The nanobody covered a largely hydrophobic surface of a Bro-N domain-containing protein from Pseudomonadota, made of a loop near the N-terminus, neighbouring strands and several helices.

Target sequence: MATDLIPFSFDSLAVRTFADDAGEPWFCAKDVCDVLGYVNDSDAIKKHCRTKGVAKRDSPTSSGVQALSFINEGNLYRLIIKSRKPEAERFESWVCDESG

Starting nanobody: EVQLVESGGGLVQAGGSLRLSCAASGSTFRTYYMRWYRQAPGKQRELVASIFIGGFTYYVDSVKGRFTISRDNAENTLYLQMNSLKPEDTAVYYCWDLVYDGTLRYYWGQGTQVTVSS

The predicted pose of the binder on its target:
Amino acid sequence: MATDLIPFSFDSLAVRTFADDAGEPWFCAKDVCDVLGYVNDSDAIKKHCRTKGVAKRDSPTSSGVQALSFINEGNLYRLIIKSRKPEAERFESWVCDESG
Amino acid sequence: EVQLVESGGGLVQAGGSLRLSCAASGSTFRTYYMRWYRQAPGKQRELVASIFIGGFTYYVDSVKGRFTISRDNAENTLYLQMNSLKPEDTAVYYCWDLVYDGTLRYYWGQGTQVTVSS
Repeated sequence: MATDLIPFSFDSLAVRTFADDAGEPWFCAKDVCDVLGYVNDSDAIKKHCRTKGVAKRDSPTSSGVQALSFINEGNLYRLIIKSRKPEAERFESWVCDESG
Repeated sequence: EVQLVESGGGLVQAGGSLRLSCAASGSTFRTYYMRWYRQAPGKQRELVASIFIGGFTYYVDSVKGRFTISRDNAENTLYLQMNSLKPEDTAVYYCWDLVYDGTLRYYWGQGTQVTVSS
């Protein structure tokens, strides 16, 4: 049988997430952008997200506690839909290129 | 935790058709965005098609008009209908799912082999 199966050691990135008082999820914008292939999360938020669906939350990081940007479900959808645009298409095309 | 299981791959002659399935199972979860990828021998994994929960779809140019991505919302199952298959479509096909189950993360399936002979 073939032994060239993709190893389970491929990274499966988890997006930092919290639930607000209403139980609705909020997602770390930087982590979402890393998953979707946006280069700069601040630019993606400014360009594609609605302000009411962005929140800053003090979060532990390797550099201590920092205010990270989180987006709600609506803004997650906006980023997913827009990731089909040139920046996301260029990133996916680069990954799929046959570089010999 | 979510598991993705692909099926429907196999050997087919050029010009033929296959339908791939990807069943997502697990405890309570929400799916936001699903994709099919493929990896041919000696090549990097490439995007083939994607579908958003709202039903919007995207296809790479090499498969437009030949492949159709769809999702059965009730069954949490992703499909890829592949028509007019070419030898260049030979690859292991993987499904990919962006899921919330208390944490947002993506999952890969284990892949299903598609081989198109001339």

Numbering runs sequentially along each chain, not by an antibody scheme. All structures and binding changes here were computed, not observed. Replacements were always in the nanobody, and the residues they touched belonged to the target.

## Mutant 1

Ile53Trp/Trp96Val/Leu98Phe/Tyr106Glu changed CDR2 and CDR3. Ile53 had touched target Tyr77, Trp96 Val35, and Tyr106 Ser12, Leu13 and Val35, while Leu98 grazed Val35 and Ile80. Predicted affinity decreased, and no reliable pose emerged. Removing two aromatics may have uncovered Val35.

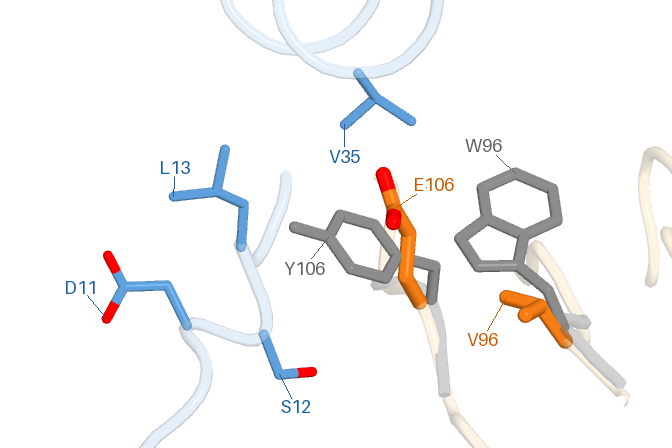
Tyr106Glu and Trp96Val overlaid on the earlier pose near Leu13 and Val35, with old side chains gray, new ones orange and target residues blue. These views use one predicted model apiece and draw its polar contacts as dashes; the text counts only contacts that most of the models share.

## Mutant 2

Tyr32Trp/Phe52His/Leu104Val/Tyr106Phe altered all three CDRs. Tyr32 had hydrogen-bonded to target Glu73 and touched Phe27, Leu76 and Tyr77; Phe52 lay against Ile80 and Ile81, and Leu104 against Val15, Phe27 and Leu76. The predicted effect was negative, with placement uncertain. Losing Tyr32's hydroxyl perhaps contributed.

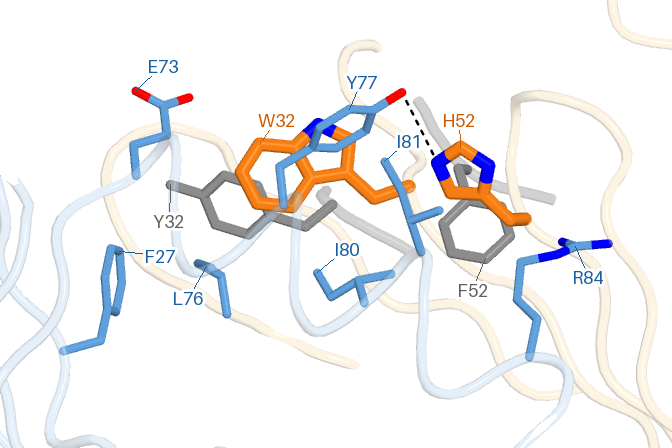
Tyr32Trp and Phe52His near target Glu73, Tyr77 and Ile80.

## Mutant 3

Tyr33Trp/Leu104Ser replaced CDR1's contact with target Leu36 and Ile80, and the leucine whose backbone bonded to Val15. It came out behind in the prediction, without a dependable pose. Serine was probably too small and polar for that hydrophobic patch.

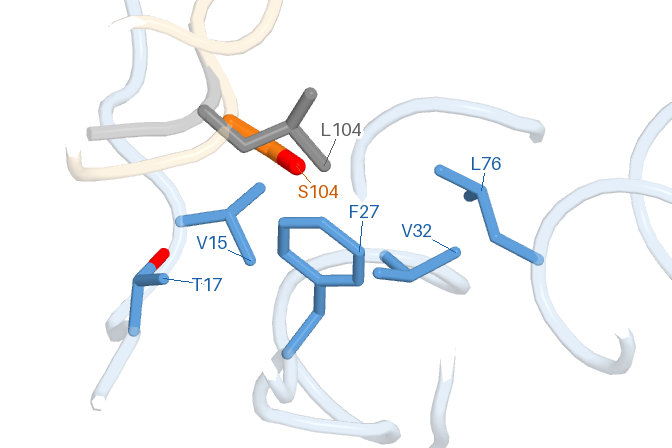
Leu104Ser overlaid on the earlier pose, near target Val15, Phe27 and Leu76.

## Mutant 4

In Arg35Asn/Leu98Phe/Thr103Gly/Tyr106Phe, Arg35 had lacked a steady partner, Thr103 had touched target Ala14, and the other two lay by Val35. Predicted affinity was lower. The complex was too uncertain to show why.

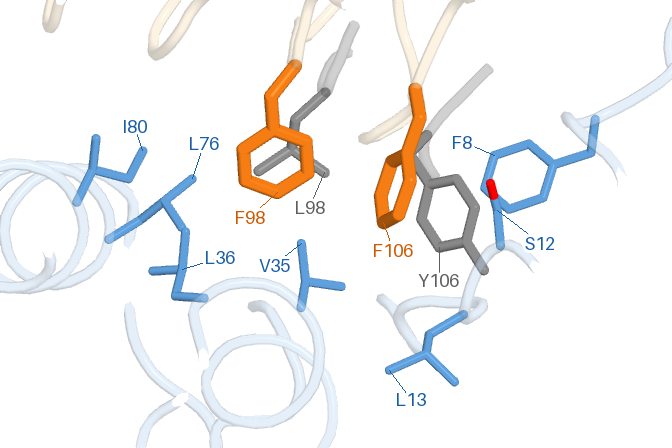
Tyr106Phe and Leu98Phe near target Leu13, Val35 and Ile80.

## Mutant 5

Arg30Tyr/Tyr58Glu replaced a salt bridge to target Glu73 and a ring resting on Arg84. Predicted affinity was essentially unchanged, so the starting design stayed. In a shifted pose, Tyr30 hydrogen-bonded to Tyr77 and Glu58 still touched Arg84, perhaps offsetting the lost bridge.

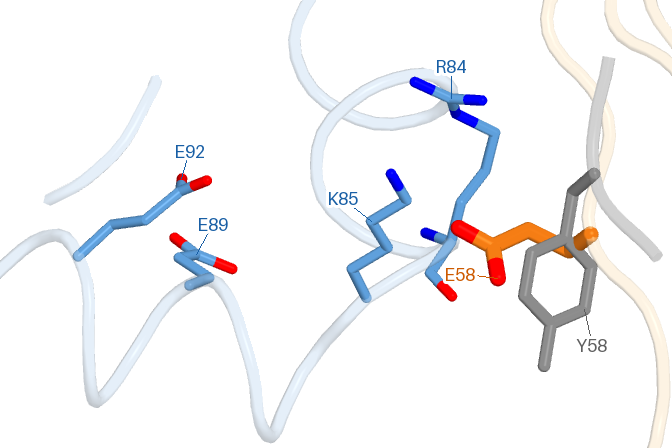
Tyr58Glu near target Arg84 and Lys85.

## Mutant 6

Phe56Glu/Trp96Ala removed a ring that brushed target Arg84 and another that covered Val35. The predicted effect was negative, and the model could not settle on a pose. Alanine presumably could not supply the indole's packing.

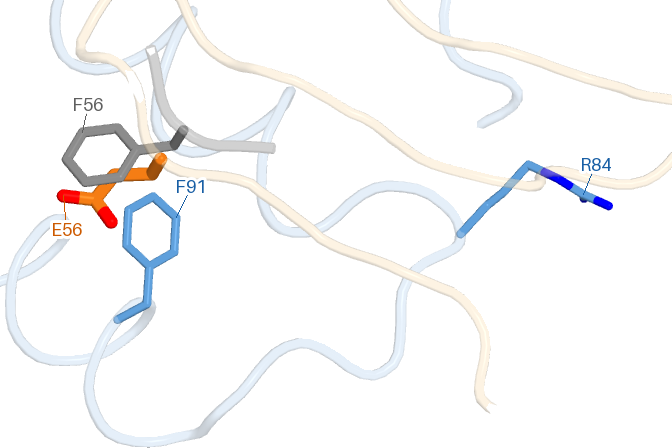
Phe56Glu near target Arg84 and Phe91.

## Mutant 7

Phe52Tyr/Thr57Gly/Tyr100Arg/Leu104Ile changed the contacts with target Ile81 and Val15, a threonine skimming Arg84, and Tyr100, which lay across Thr17, Pro25 and Phe27. Predicted affinity decreased, with no trustworthy pose. Arginine may have suited that uncharged strand surface poorly.

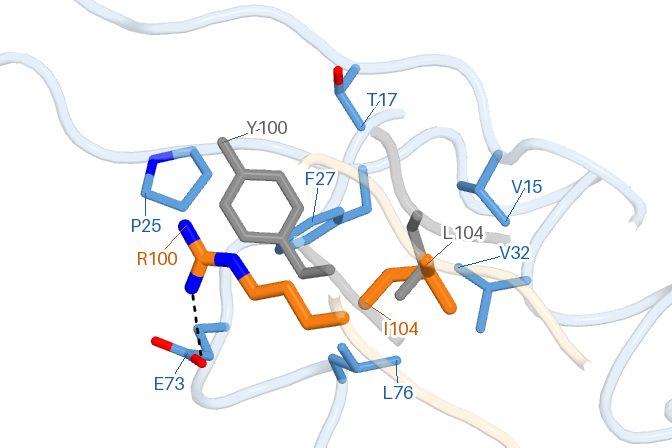
Leu104Ile and Tyr100Arg near target Val15, Pro25 and Phe27.

## Mutant 8

Ile53Val/Tyr100Met/Arg105Leu/Tyr106Trp altered residues touching target Tyr77, Phe27, Ala14 and Leu13, respectively. This mutant came out behind in the prediction and could not be placed reliably. The missing ring at 100 was one possible cause.

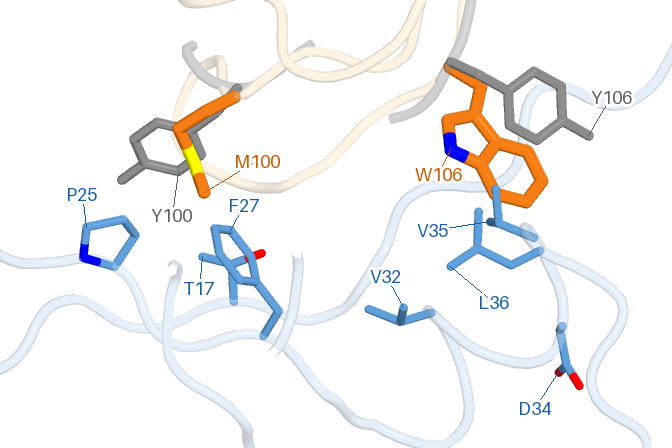
Tyr106Trp and Tyr100Met overlaid on the earlier pose, near target Phe27 and Val35.

## Mutant 9

Arg30Gln/Tyr33Leu/Ile53Val/Leu98Ile changed the salt-bridge partner of target Glu73 and three residues around Tyr77 and Ile80. Predicted affinity was lower, and the binding mode was unresolved, leaving the cause unclear.

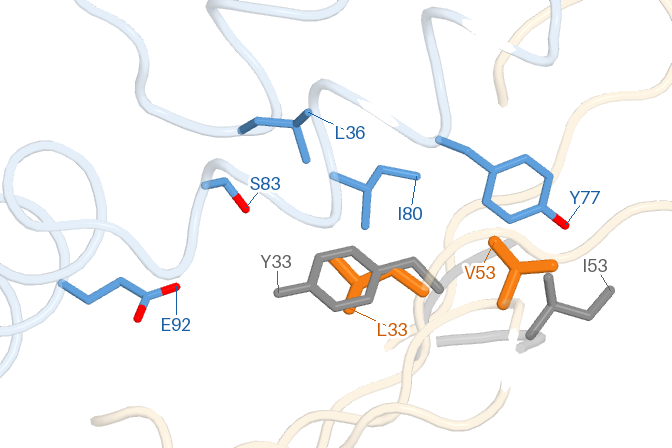
Tyr33Leu and Ile53Val overlaid on the earlier pose, near target Tyr77 and Ile80.

## Mutant 10

Tyr33Arg/Tyr100Arg exchanged the rings on target Leu36 and Ile80 and on Pro25 and Phe27 for positive charges. The predicted effect was negative, with no clear pose. Charges against nonpolar surfaces were probably costly to desolvate.

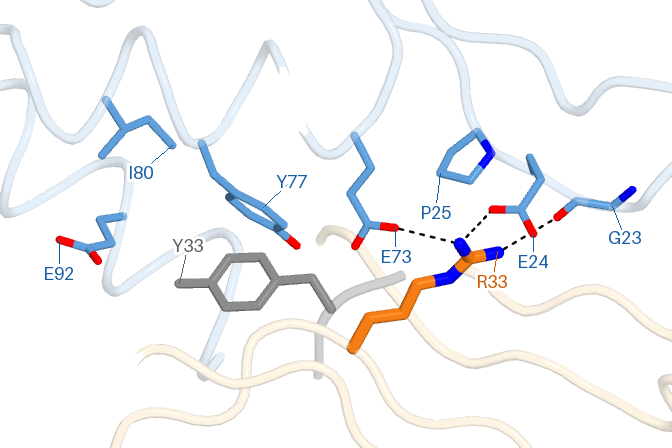
Tyr33Arg near target Tyr77 and Ile80.

## Mutant 11

Tyr33Phe/Phe52Tyr/Ile53Pro/Leu98Phe changed four residues lining target Val35, Leu36, Tyr77, Ile80 and Ile81. Predicted affinity increased, making this the best design so far. The pose shifted: Phe33 kept Leu36 and Ile80, Tyr52 moved to Arg84, Pro53 and the unchanged Tyr32 gained Ile80, and Phe98 packed against Val15 and Val35. Fuller hydrophobic coverage probably helped, though Phe52Tyr and Leu98Phe had both appeared in losing combinations.

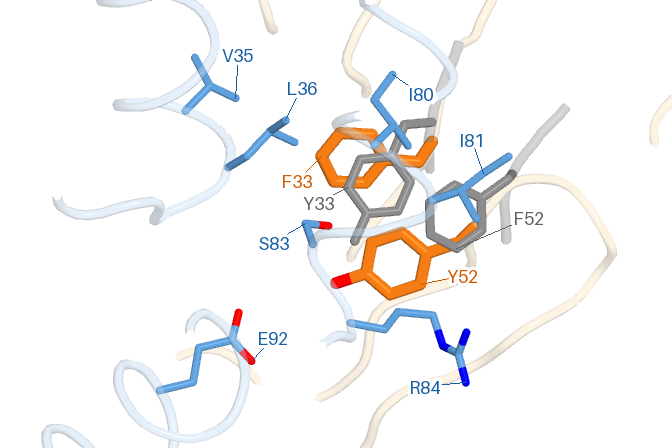
Phe52Tyr and Tyr33Phe near target Leu36, Ile80 and Arg84.

## Mutant 12

In Phe56Leu/Tyr58Val/Leu104Arg/Tyr106Phe, Phe56 had rested on target Arg84, Tyr58 had no steady contact, and Leu104 and Tyr106 lay on Val15 and Leu13, respectively. Predicted affinity decreased sharply, and no convincing pose remained. Arginine likely fitted badly among Val15, Phe27 and Leu76.

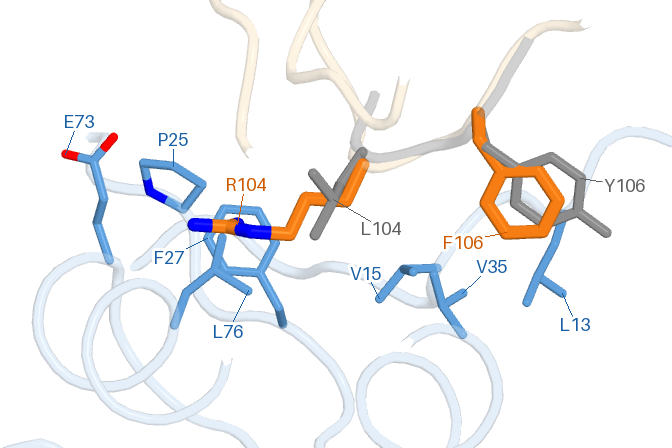
Leu104Arg and Tyr106Phe overlaid on the earlier pose, near target Leu13, Val15 and Phe27.

## Mutant 13

Phe33Leu/Thr57Glu/Tyr106Ala changed the ring on target Leu36 and Ile80, a threonine without steady contacts, and the ring on Ser12, Leu13 and Val35. It came out ahead in the prediction and became the best design so far. The pose moved again, Leu33 kept only Ile80, Glu57 found no partner, and Ala106 formed a backbone-to-backbone hydrogen bond with Leu13. Shedding the ring may have let the main chains pair, although that replacement was never tested alone.

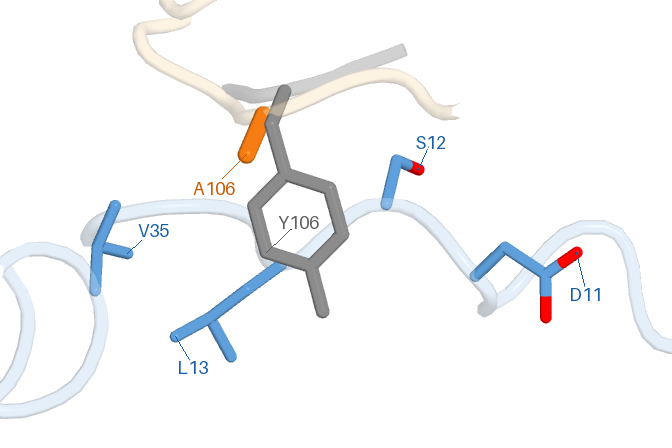
Tyr106Ala near target Ser12, Leu13 and Val35.

## Mutant 14

Phe98Tyr/Tyr107Phe added a hydroxyl to the ring among target Val15, Val35, Leu36 and Ile80, and removed one from a residue without steady contacts. The predicted effect was strongly negative, with the pose in doubt. Burying a hydroxyl in that greasy hollow was the likelier problem.

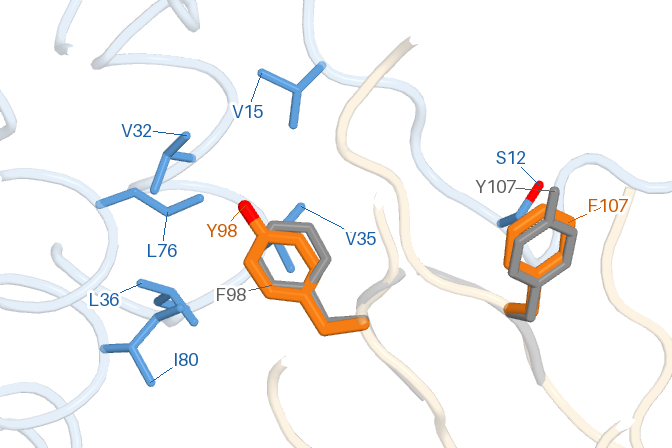
Phe98Tyr and Tyr107Phe overlaid on the earlier pose, near target Val15, Val35 and Leu36.

## Mutant 15

Arg30Ser/Tyr52Leu/Leu104Gly removed the bridge to target Glu73, the ring now on Ile80, Ile81 and Arg84, and the side chain on Val15, Phe27 and Leu76. Predicted affinity was much lower, and no firm placement was found. Three contact sites were presumably weakened together.

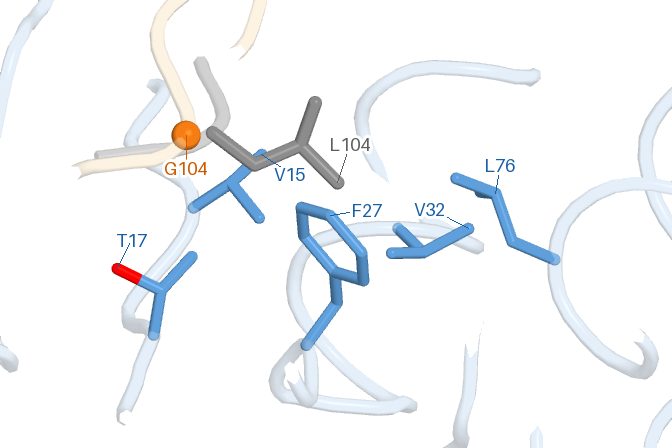
Leu104Gly near target Val15, Phe27 and Leu76.

## Mutant 16

Met34Ser/Val99Ile changed a CDR1 and a CDR3 residue, neither in steady contact with the target. Predicted affinity was higher, and this became the best design so far. The new residues made no steady contacts either, so any benefit was presumably indirect, perhaps through loop shape.

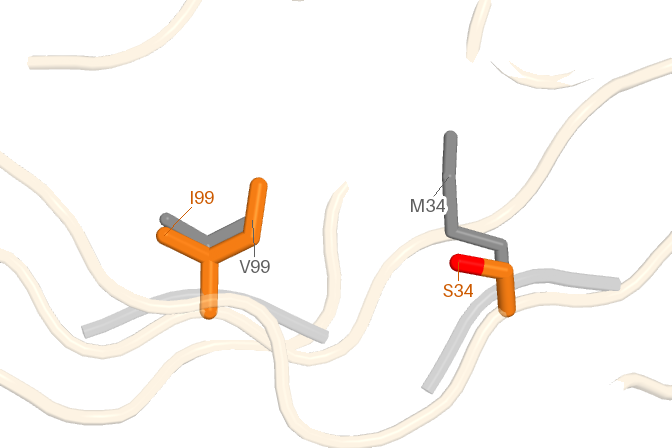
Met34Ser and Val99Ile, with no target residue close enough to draw.

## Mutant 17

Pro53Tyr/Leu104Trp enlarged the residues against target Tyr77 and Ile80 and against Val15, Phe27 and Leu76. It came out far behind in the prediction, lacking a credible pose. The rings may have been too bulky for either site.

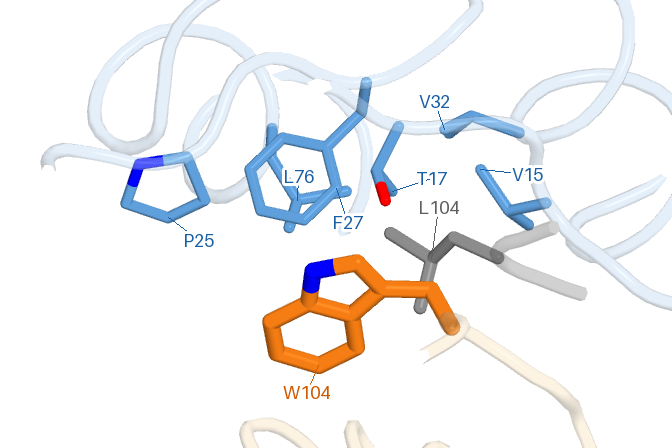
Leu104Trp near target Val15, Phe27 and Leu76.

## Mutant 18

Before Tyr52Leu/Tyr100Met/Ala106Leu, Tyr52 had touched target Ile80 and Arg84 and hydrogen-bonded to the Ser83 backbone, Tyr100 had covered Pro25 and Phe27, and Ala106 had paired with Leu13. Predicted affinity decreased greatly. In a shifted pose, Leu52 kept only Ile80, Met100 had no steady contact, and Pro53 lost Ile80. Leu106 kept the backbone bond and reached Val35, while nanobody Arg35 and Tyr58 gained Ser83 and Arg84, but these apparently could not make up for two tyrosines.

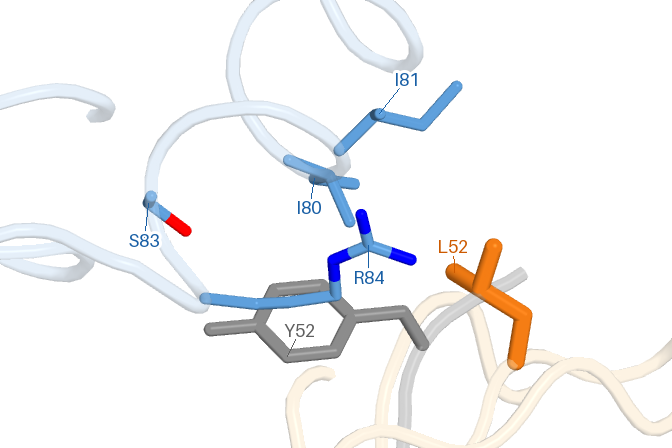
Tyr52Leu near target Ile80, Ser83 and Arg84.

## Mutant 19

In Phe56Arg/Tyr58Gly/Phe98Tyr/Arg105Asn, Phe56 had touched target Arg84, Tyr58 nothing steadily, Phe98 Val15, Val35 and Leu36, and Arg105 Ser12 and Ala14. The predicted effect was heavily negative. Arg56 sat near the like-charged Arg84, Tyr98 lost Leu36, and Ala106 lost its bond to Leu13. Framework Arg45 also left target Phe10. These changes probably outweighed Asn105's new hydrogen bond to the Ala14 backbone and Leu47's new contact with Pro86.

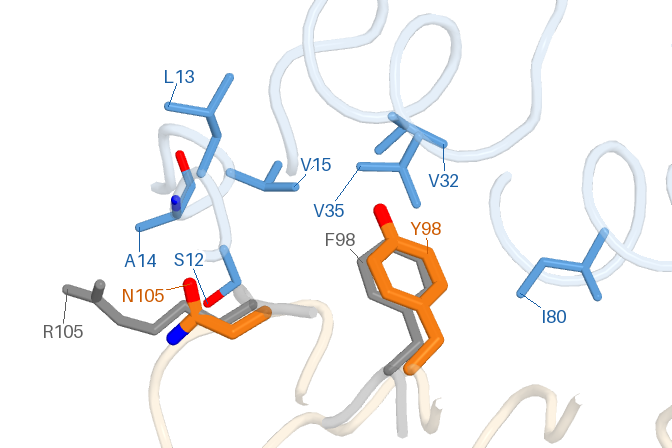
Phe98Tyr and Arg105Asn near target Ala14, Val15 and Val35.

## The resulting design

Mutant 16 was the best overall, carrying Tyr33Leu/Met34Ser/Phe52Tyr/Ile53Pro/Thr57Glu/Leu98Phe/Val99Ile/Tyr106Ala. Its predicted affinity was far higher than the starting design's, though the modelled interface was only moderately certain.

Final nanobody: EVQLVESGGGLVQAGGSLRLSCAASGSTFRTYLSRWYRQAPGKQRELVASIYPGGFEYYVDSVKGRFTISRDNAENTLYLQMNSLKPEDTAVYYCWDFIYDGTLRAYWGQGTQVTVSS

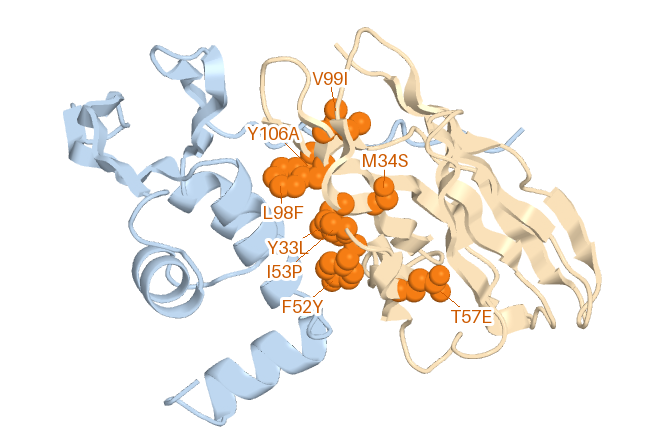
The final complex, with the target pale blue, the nanobody pale orange and side chains that differ from the start as orange spheres.

## What this target wants

The predictions favored hydrophobic CDR3 side chains: Leu104 against target Val15, Phe27 and Leu76, Phe98 against Val15, Val35 and Leu36, Trp96 on Val35, and Tyr100 on Pro25 and Phe27. Alanine suited position 106, whose backbone paired with Leu13 as that of 104 did with Val15.

Around target Tyr77 and Ile80, they favored compact, nonpolar Leu33 and Pro53, flanked by tyrosines that both packed and hydrogen-bonded: Tyr32 to Glu73 and Tyr52 to the Ser83 backbone. At the rim, nanobody Arg30 and Arg35 formed salt bridges with Glu73 and Glu87, while framework Arg45, Tyr94 and Trp108 covered target Phe10.

The predictions argued against replacing Leu104 or Tyr100, shrinking Trp96, adding a hydroxyl at 98, putting leucine at 52, or placing a positive charge beside target Arg84. Because every mutant combined replacements, each of these preferences remained an inference.